The target is a type 11 methyltransferase from Sulfobacillus, or possibly one domain of that protein.

Target sequence: MLHGGSSGFWSKEQLQRLTTVDREKWMPREPVLTALHPEPGEQLADIGAGLGWLTFPLAQRVGTEGRVWAIEPSPDATDALRAEARSLPQIQVLTTVAESLTLPDASLDGVLWHTVYLAIQDVPTAMTETYRVLKPGGRWLIVDWKSIDTPMGPPLARRQPPEAVLPRALAVGFRLVRHVNPGPVTWGLLFEKPQSEEA

The binder is an 86-residue minibinder that starts from this sequence: RPWEIEDYPEFNRRFDELVEKYEDSDDPDGLLRELVKVAKEIIKDIDDELFKLNLLDDIRIGMLVYYAFRGEPFNKEKLKEVDDEV

A model of the two together, with the target as the first chain:
Amino acid sequence: MLHGGSSGFWSKEQLQRLTTVDREKWMPREPVLTALHPEPGEQLADIGAGLGWLTFPLAQRVGTEGRVWAIEPSPDATDALRAEARSLPQIQVLTTVAESLTLPDASLDGVLWHTVYLAIQDVPTAMTETYRVLKPGGRWLIVDWKSIDTPMGPPLARRQPPEAVLPRALAVGFRLVRHVNPGPVTWGLLFEKPQSEEA
Amino acid sequence: RPWEIEDYPEFNRRFDELVEKYEDSDDPDGLLRELVKVAKEIIKDIDDELFKLNLLDDIRIGMLVYYAFRGEPFNKEKLKEVDDEV
Repeated sequence: MLHGGSSGFWSKEQLQRLTTVDREKWMPREPVLTALHPEPGEQLADIGAGLGWLTFPLAQRVGTEGRVWAIEPSPDATDALRAEARSLPQIQVLTTVAESLTLPDASLDGVLWHTVYLAIQDVPTAMTETYRVLKPGGRWLIVDWKSIDTPMGPPLARRQPPEAVLPRALAVGFRLVRHVNPGPVTWGLLFEKPQSEEA
Repeated sequence: RPWEIEDYPEFNRRFDELVEKYEDSDDPDGLLRELVKVAKEIIKDIDDELFKLNLLDDIRIGMLVYYAFRGEPFNKEKLKEVDDEV
């Protein structure tokens, strides 16, 4: 955290560059993209999109024939994201929460939850919403902070390990595909919504 | 395999061998004890503390996933109990 006073010793651009370098080091995007495996033309949702850290690379992978729904409850963040995404028509920004996606049933190929778990107030409802919007055979990747001592991130006591997540996801109806190692400070679990015959 | 640890093929091979060894075992903690020993062997020469902790956590998650597929609950406390015995 930069501490040179709130008076702005660092420019906005300098702060943004420093934050981006640190985040890429500790939470690299490429392993997340590899695990989710977005394909051209796919329909995806980025839950807790913030300022688009994963939204933009997802948009590049699905291309202009695809779609990335950036779900973010902060109006300030979604205003900034919409402005930054003006030239990328595949990015659509929704100012809403994970518990209410306002997307049609069975409309998405994939859903990403990246470092959003602690911000969700009603996890069972959010998981049910993710299940609802996924096509049969669609995938859900969840990535969040490991319960180990890391140089950044939320307090260790607040973090939720995969033991707290996995049973809830299975109870909703997801099938676990595999665990994923998305970086040095995060864990990942890849799920699939079963084909309708299996349900 | 849903419990496989990406980029660690030797651990995954040893995991599979131990699963087969304990397939019909009357020792419910035997597989877990052996996997803890494999984990300790893997990390013994790792100097980077964060990398070591990250790798151990990935191994624990793999065990979590495996026992979930068997319908047998597993958690972090169980791993510690077995680790203390080894």

The site on the target takes in helical residues E24 to W26, P162, E163 and L166, strand residues L176 to H179, T186, W187 and L189, and loop residues K146, I148 to P151 and N181 to V185.

Every structure and outcome here comes from a computed prediction, with nothing measured at the bench. Each variant is built on the incumbent, the best design so far, and compared with it. Mutations are always in the binder.

## Variant 1: The third helix

Problem: The starting design is the first incumbent. How does L50I+D58N+R60A+V65Y, all in helix 3, compare with it?

Solution: It ranks worse. The mutations remove a negative and a positive charge and reshape two hydrophobic side chains. Neither design is placed reliably on the target, so there are no trustworthy contacts to explain the difference.

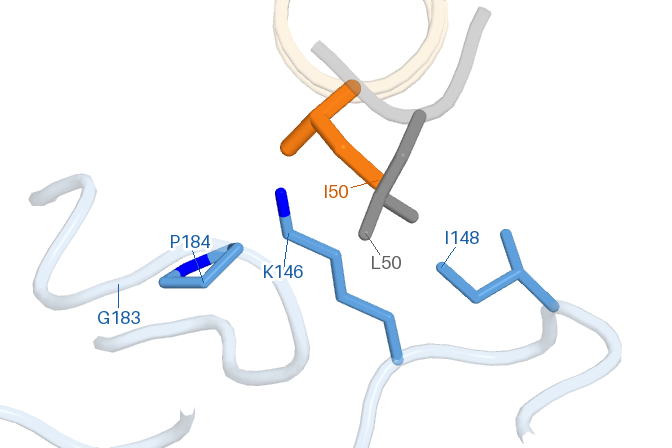
L50I in an overlay of the two designs, near target K146, I148, G183 and P184, with the old side chain gray, the new one orange and target residues blue. Throughout, dashed lines are the polar contacts of just the one model drawn; the description keeps to bonds found in a majority of the models.

## Variant 2: Position 6

Problem: What happens when E6A trims a glutamate in helix 1 to alanine?

Solution: The predicted effect is negative. Alanine suits helices and removes a charge, but the binding mode stays uncertain and offers no explanation.

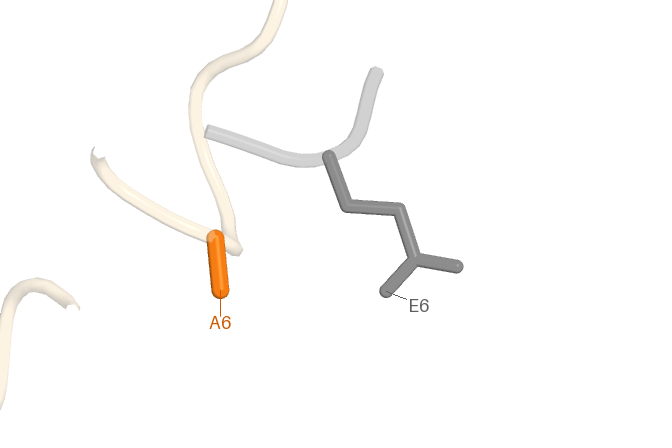
E6A in an overlay of the two designs, with no target residue near enough to show.

## Variant 3: Positions 2, 4 and 50

Problem: P2V+E4L+L50K alters two residues in the N-terminal loop and puts a charge in helix 3. How does it fare?

Solution: This combination ranks worse. The loop becomes more hydrophobic and the helix less so, but with the docking still unresolved, no mutation can be singled out.

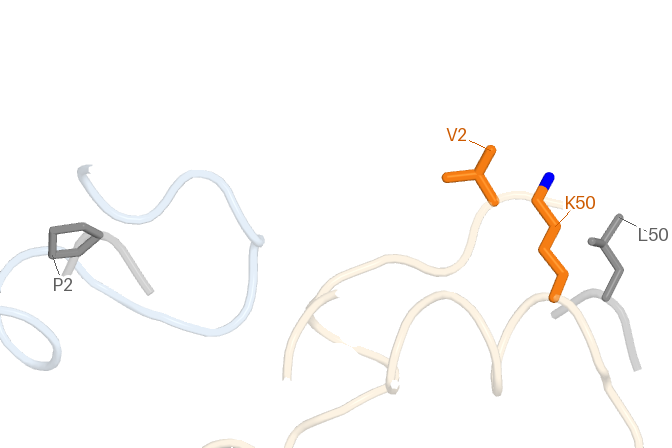
L50K and P2V in an overlay of the two designs, with no target residue in range.

## Variant 4: Position 64

Problem: What does L64Q, a polar replacement in helix 3, do?

Solution: It is predicted to destabilize the complex. Glutamine offers hydrogen bonding in place of a hydrophobic surface, but neither version has dependable contacts to interpret. The starting design remains the incumbent.

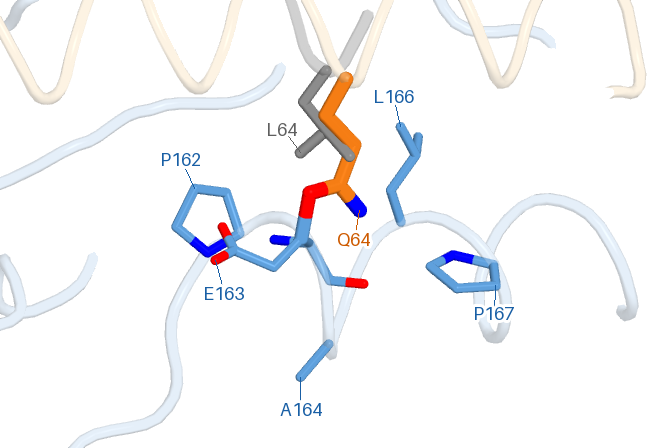
L64Q beside target P162, E163 and L166.

## Variant 5: Three aromatic residues

Problem: W3F+F15H+F69L replaces aromatics in the N-terminal loop, helix 1 and helix 3. What is the result?

Solution: The variant ranks far better and becomes the incumbent. For the first time the binder has a well-defined position, and all three new residues touch the target. F3 lies against target K25 and W26, H15 hydrogen-bonds to target N181, and L69 meets target L176.

Histidine keeps a flat ring while adding nitrogens that can hydrogen-bond, which phenylalanine lacks. The smaller side chains at 3 and 69 may also fit more easily. Since the mutations arrive together, they share the credit.

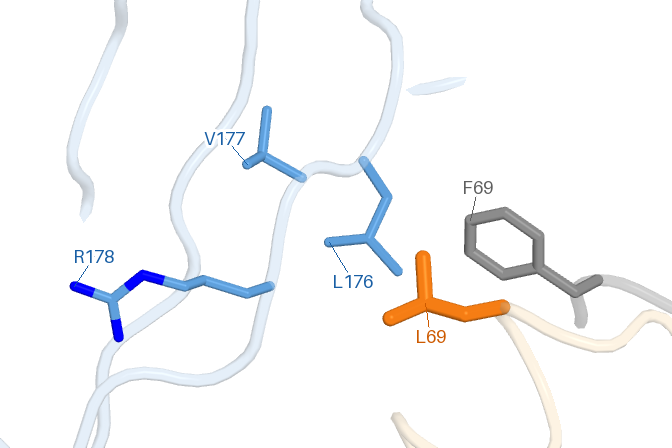
F69L beside target L176, V177 and R178.

## Variant 6: Positions 11, 51, 58 and 62

Problem: How does F11T+F51L+D58K+G62L, with one mutation in helix 1 and three in helix 3, rank?

Solution: Far worse, and the defined binding mode is lost. In the incumbent, D58 forms a salt bridge with target K146 and contacts target N181, so a lysine here would set like charges together. G62 grazes target H179, where leucine may be too bulky. F11 only brushes target N181 and F51 makes no consistent contact, though both could support the binder's fold. The charge reversal is a plausible cause, but it is not isolated.

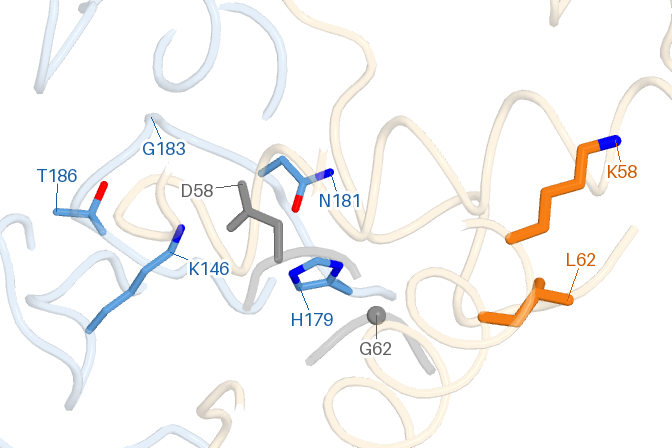
D58K and G62L in an overlay of the two designs, near target K146, H179 and N181.

## Variant 7: Position 61

Problem: I61V removes one carbon from a side chain in helix 3. Does it matter?

Solution: Yes, it is predicted to stabilize the complex, and it is carried forward. I61 touches target P162, H179 and W187, whereas V61 touches only P162 and H179. Losing a contact does not itself explain a gain. Perhaps the shorter side chain, still branched and hydrophobic, lets the helix sit more comfortably.

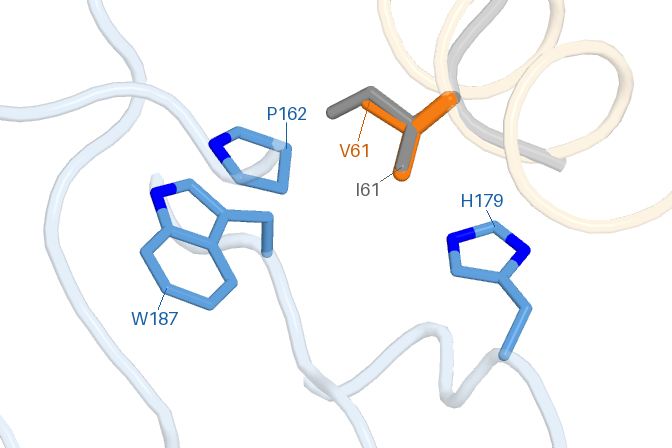
I61V among target P162, H179 and W187.

## Variant 8: Positions 19, 54, 56 and 62

Problem: What follows from V19I in helix 1 together with N54F+L56E+G62A in helix 3?

Solution: The predicted effect is strongly negative, leaving the binder without a reliable placement. In the incumbent, N54 makes a backbone hydrogen bond to target K146 and rests against K146, I148 and P184. Phenylalanine puts a wholly nonpolar ring among these loop residues. V19 and L56 have no stable target contacts, but a charge at 56 could disturb the binder's own packing. G62A adds a methyl near target H179. The four effects cannot be separated here.

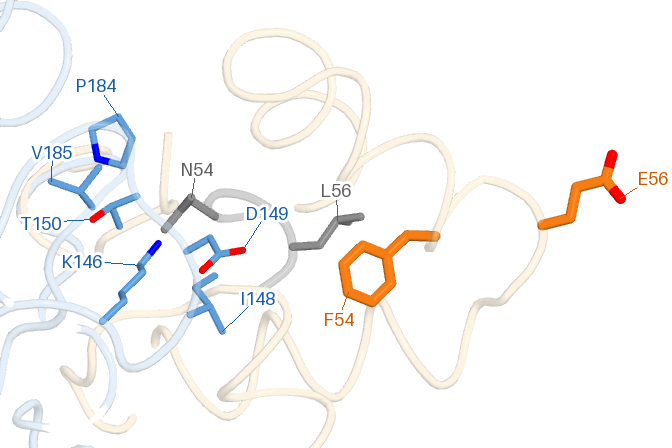
N54F and L56E in an overlay of the two designs, near target K146, I148, D149 and P184.

## Variant 9: Positions 4, 54, 62 and 64

Problem: E4K+N54Y+G62A+L64F reverses a charge in the N-terminal loop and enlarges three residues in helix 3. How does it compare?

Solution: It ranks better, and all four mutations enter the incumbent. Y54 keeps the backbone hydrogen bond to target K146 and the contacts with I148 and P184. It also reaches target T150 and V185 and hydrogen-bonds to the backbone of D149.

A62 rests on target H179, which glycine only grazed. F64 meets target E163 and L166, where leucine met P162 and E163, and binder L53 gains contact with target I148. Position 4 has no lasting contact before or after. The gain belongs to the group, but it shows that A62, also present in variant 8, is compatible with this interface.

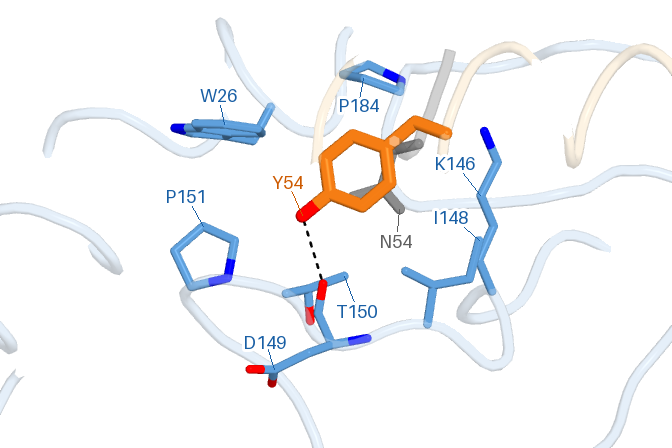
N54Y among target K146, I148, D149, T150 and P184.

## Variant 10: Positions 12, 53, 57 and 62

Problem: What is the effect of N12D in helix 1 combined with L53P+D57N+A62S in helix 3?

Solution: The complex is predicted to be less stable. Locally, much survives. P53 still touches target I148, and N57 keeps the contacts with target K146 and I148. D12 hydrogen-bonds to target N181, where N12 bonded to its backbone, and S62 replaces alanine's packing against target H179 with a hydrogen bond.

The losses appear at unchanged binder residues. H15 loses its bond to target N181, and Y54 loses both its bond to D149 and its contact with T150. Proline can distort a helix and may displace neighboring Y54, while D12 may compete with H15 for N181. Neither idea is tested alone.

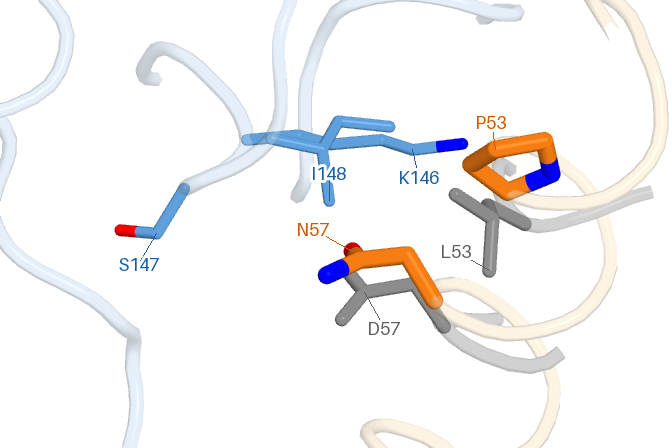
D57N and L53P near target K146, S147 and I148.

## Variant 11: The hydroxyl at 54

Problem: Y54F removes only the hydroxyl from this helix 3 residue. What happens?

Solution: The variant ranks far worse, and its docking becomes uncertain. Phenylalanine could offer the same ring to target I148, T150, P184 and V185, but it has no side-chain group to bond with the D149 backbone. This suggests that the polar tip matters greatly, and that N54F may have contributed to the result of variant 8.

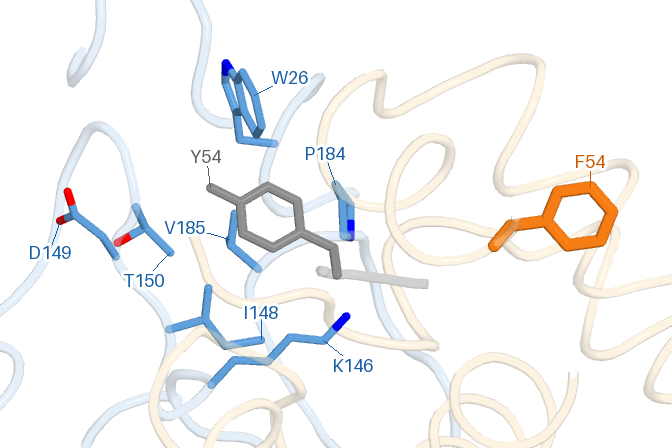
Y54F in an overlay of the two designs, near target I148, D149, T150, P184 and V185.

## Variant 12: Position 15

Problem: H15S puts a small polar residue in helix 1. How does it rank?

Solution: Much worse, with no settled binding mode. The incumbent's H15 both leans on target H179 and hydrogen-bonds to N181. Serine is probably too short to do these two jobs, while the original phenylalanine had the ring without the polar atoms.

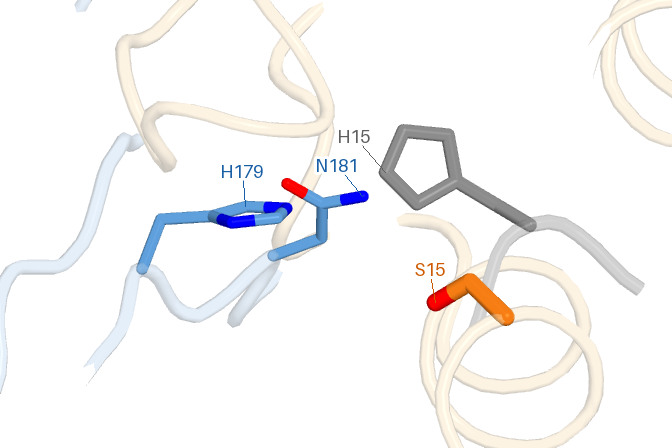
H15S in an overlay of the two designs, near target H179 and N181.

## Variant 13: Position 69

Problem: What does L69V, a smaller hydrophobic residue in helix 3, do?

Solution: It is predicted to destabilize the complex severely, and the binder's position is no longer clear. L69 contacts target L176. Valine may fail to reach it, and branching close to the backbone is less favorable in a helix. Shortening helped at 61, but that lesson does not transfer here.

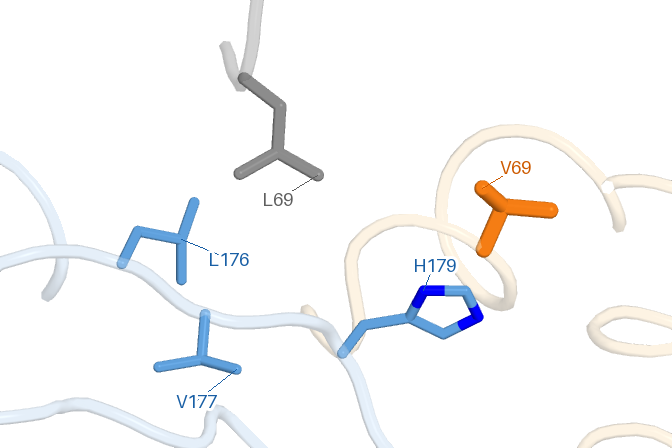
L69V in an overlay of the two designs, near target L176, V177 and H179.

## Variant 14: Position 60

Problem: R60Y exchanges a charged residue in helix 3 for an aromatic one. What is the effect?

Solution: The predicted effect is positive, and Y60 joins the incumbent. R60 forms a salt bridge with target E163, whereas Y60 both hydrogen-bonds to that glutamate and lies against it. Nearby, binder F64 gains target P162, while V61 loses target H179. A ring that supplies packing along with a polar bond may be worth more than a flexible ion pair competing with water.

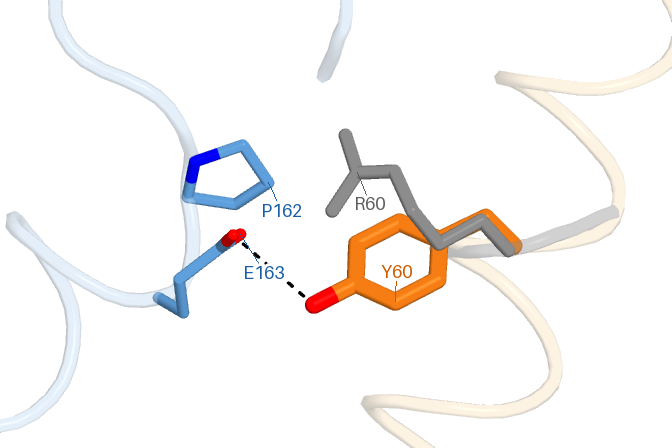
R60Y beside target P162 and E163.

## Variant 15: Leucine at 54

Problem: How does Y54L, an aliphatic replacement in helix 3, fare?

Solution: It ranks far worse and cannot be placed with confidence. Leucine lacks both the ring that spreads over target I148, T150, P184 and V185 and a polar group for the D149 backbone. Asparagine and tyrosine each support a defined interface here, while phenylalanine and leucine do not, suggesting that hydrophobic packing alone is insufficient.

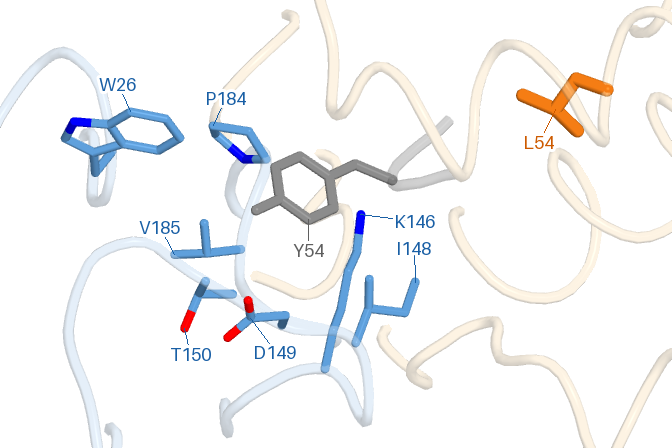
Y54L in an overlay of the two designs, near target I148, D149, T150, P184 and V185.

## What the predictions favor

The best design is variant 14, carrying W3F+E4K+F15H+N54Y+R60Y+I61V+G62A+L64F+F69L. It ranks far better than the start and has a confidently predicted interface.

Final sequence: RPFKIEDYPEFNRRHDELVEKYEDSDDPDGLLRELVKVAKEIIKDIDDELFKLYLLDDIYVAMFVYYALRGEPFNKEKLKEVDDEV

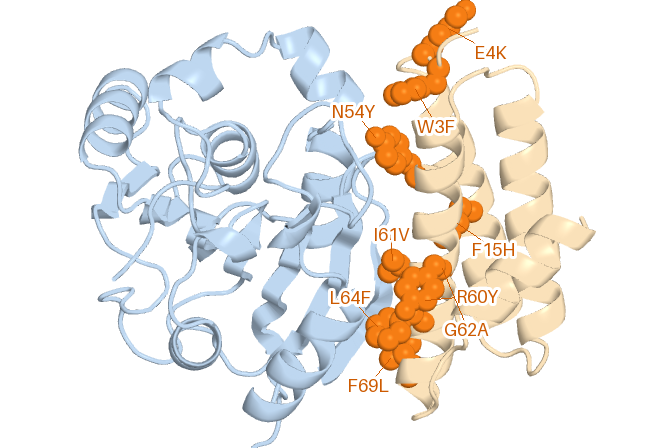
The final complex, with the target pale blue, the binder pale orange and side chains that differ from the start as orange spheres.

The predictions favor rings that both pack and hydrogen-bond: binder Y54 at the target's K146 to T150 loop, H15 at H179 and N181, and Y60 at E163. Along helix 3 they favor hydrophobic residues of the proper size, with valine at 61 against target P162 and leucine at 69 against L176. Single mutations support each of these choices.

Other features are supported only by their contacts or by grouped mutations. Binder D58 pairs with target K146, small A62 sits against H179, F64 covers P162, E163 and L166, and V65 lies along L176, R178 and H179. At the binder's N-terminal end, F3 and I5 meet target E24 to W26, while Y8 and N12 hydrogen-bond to the backbone of G183 and N181, respectively.

The predictions argue most clearly against a purely nonpolar side chain at 54 and against shortening 15 or 69. Less certainly, they disfavor a positive charge at 58, bulk at 62 and proline at 53.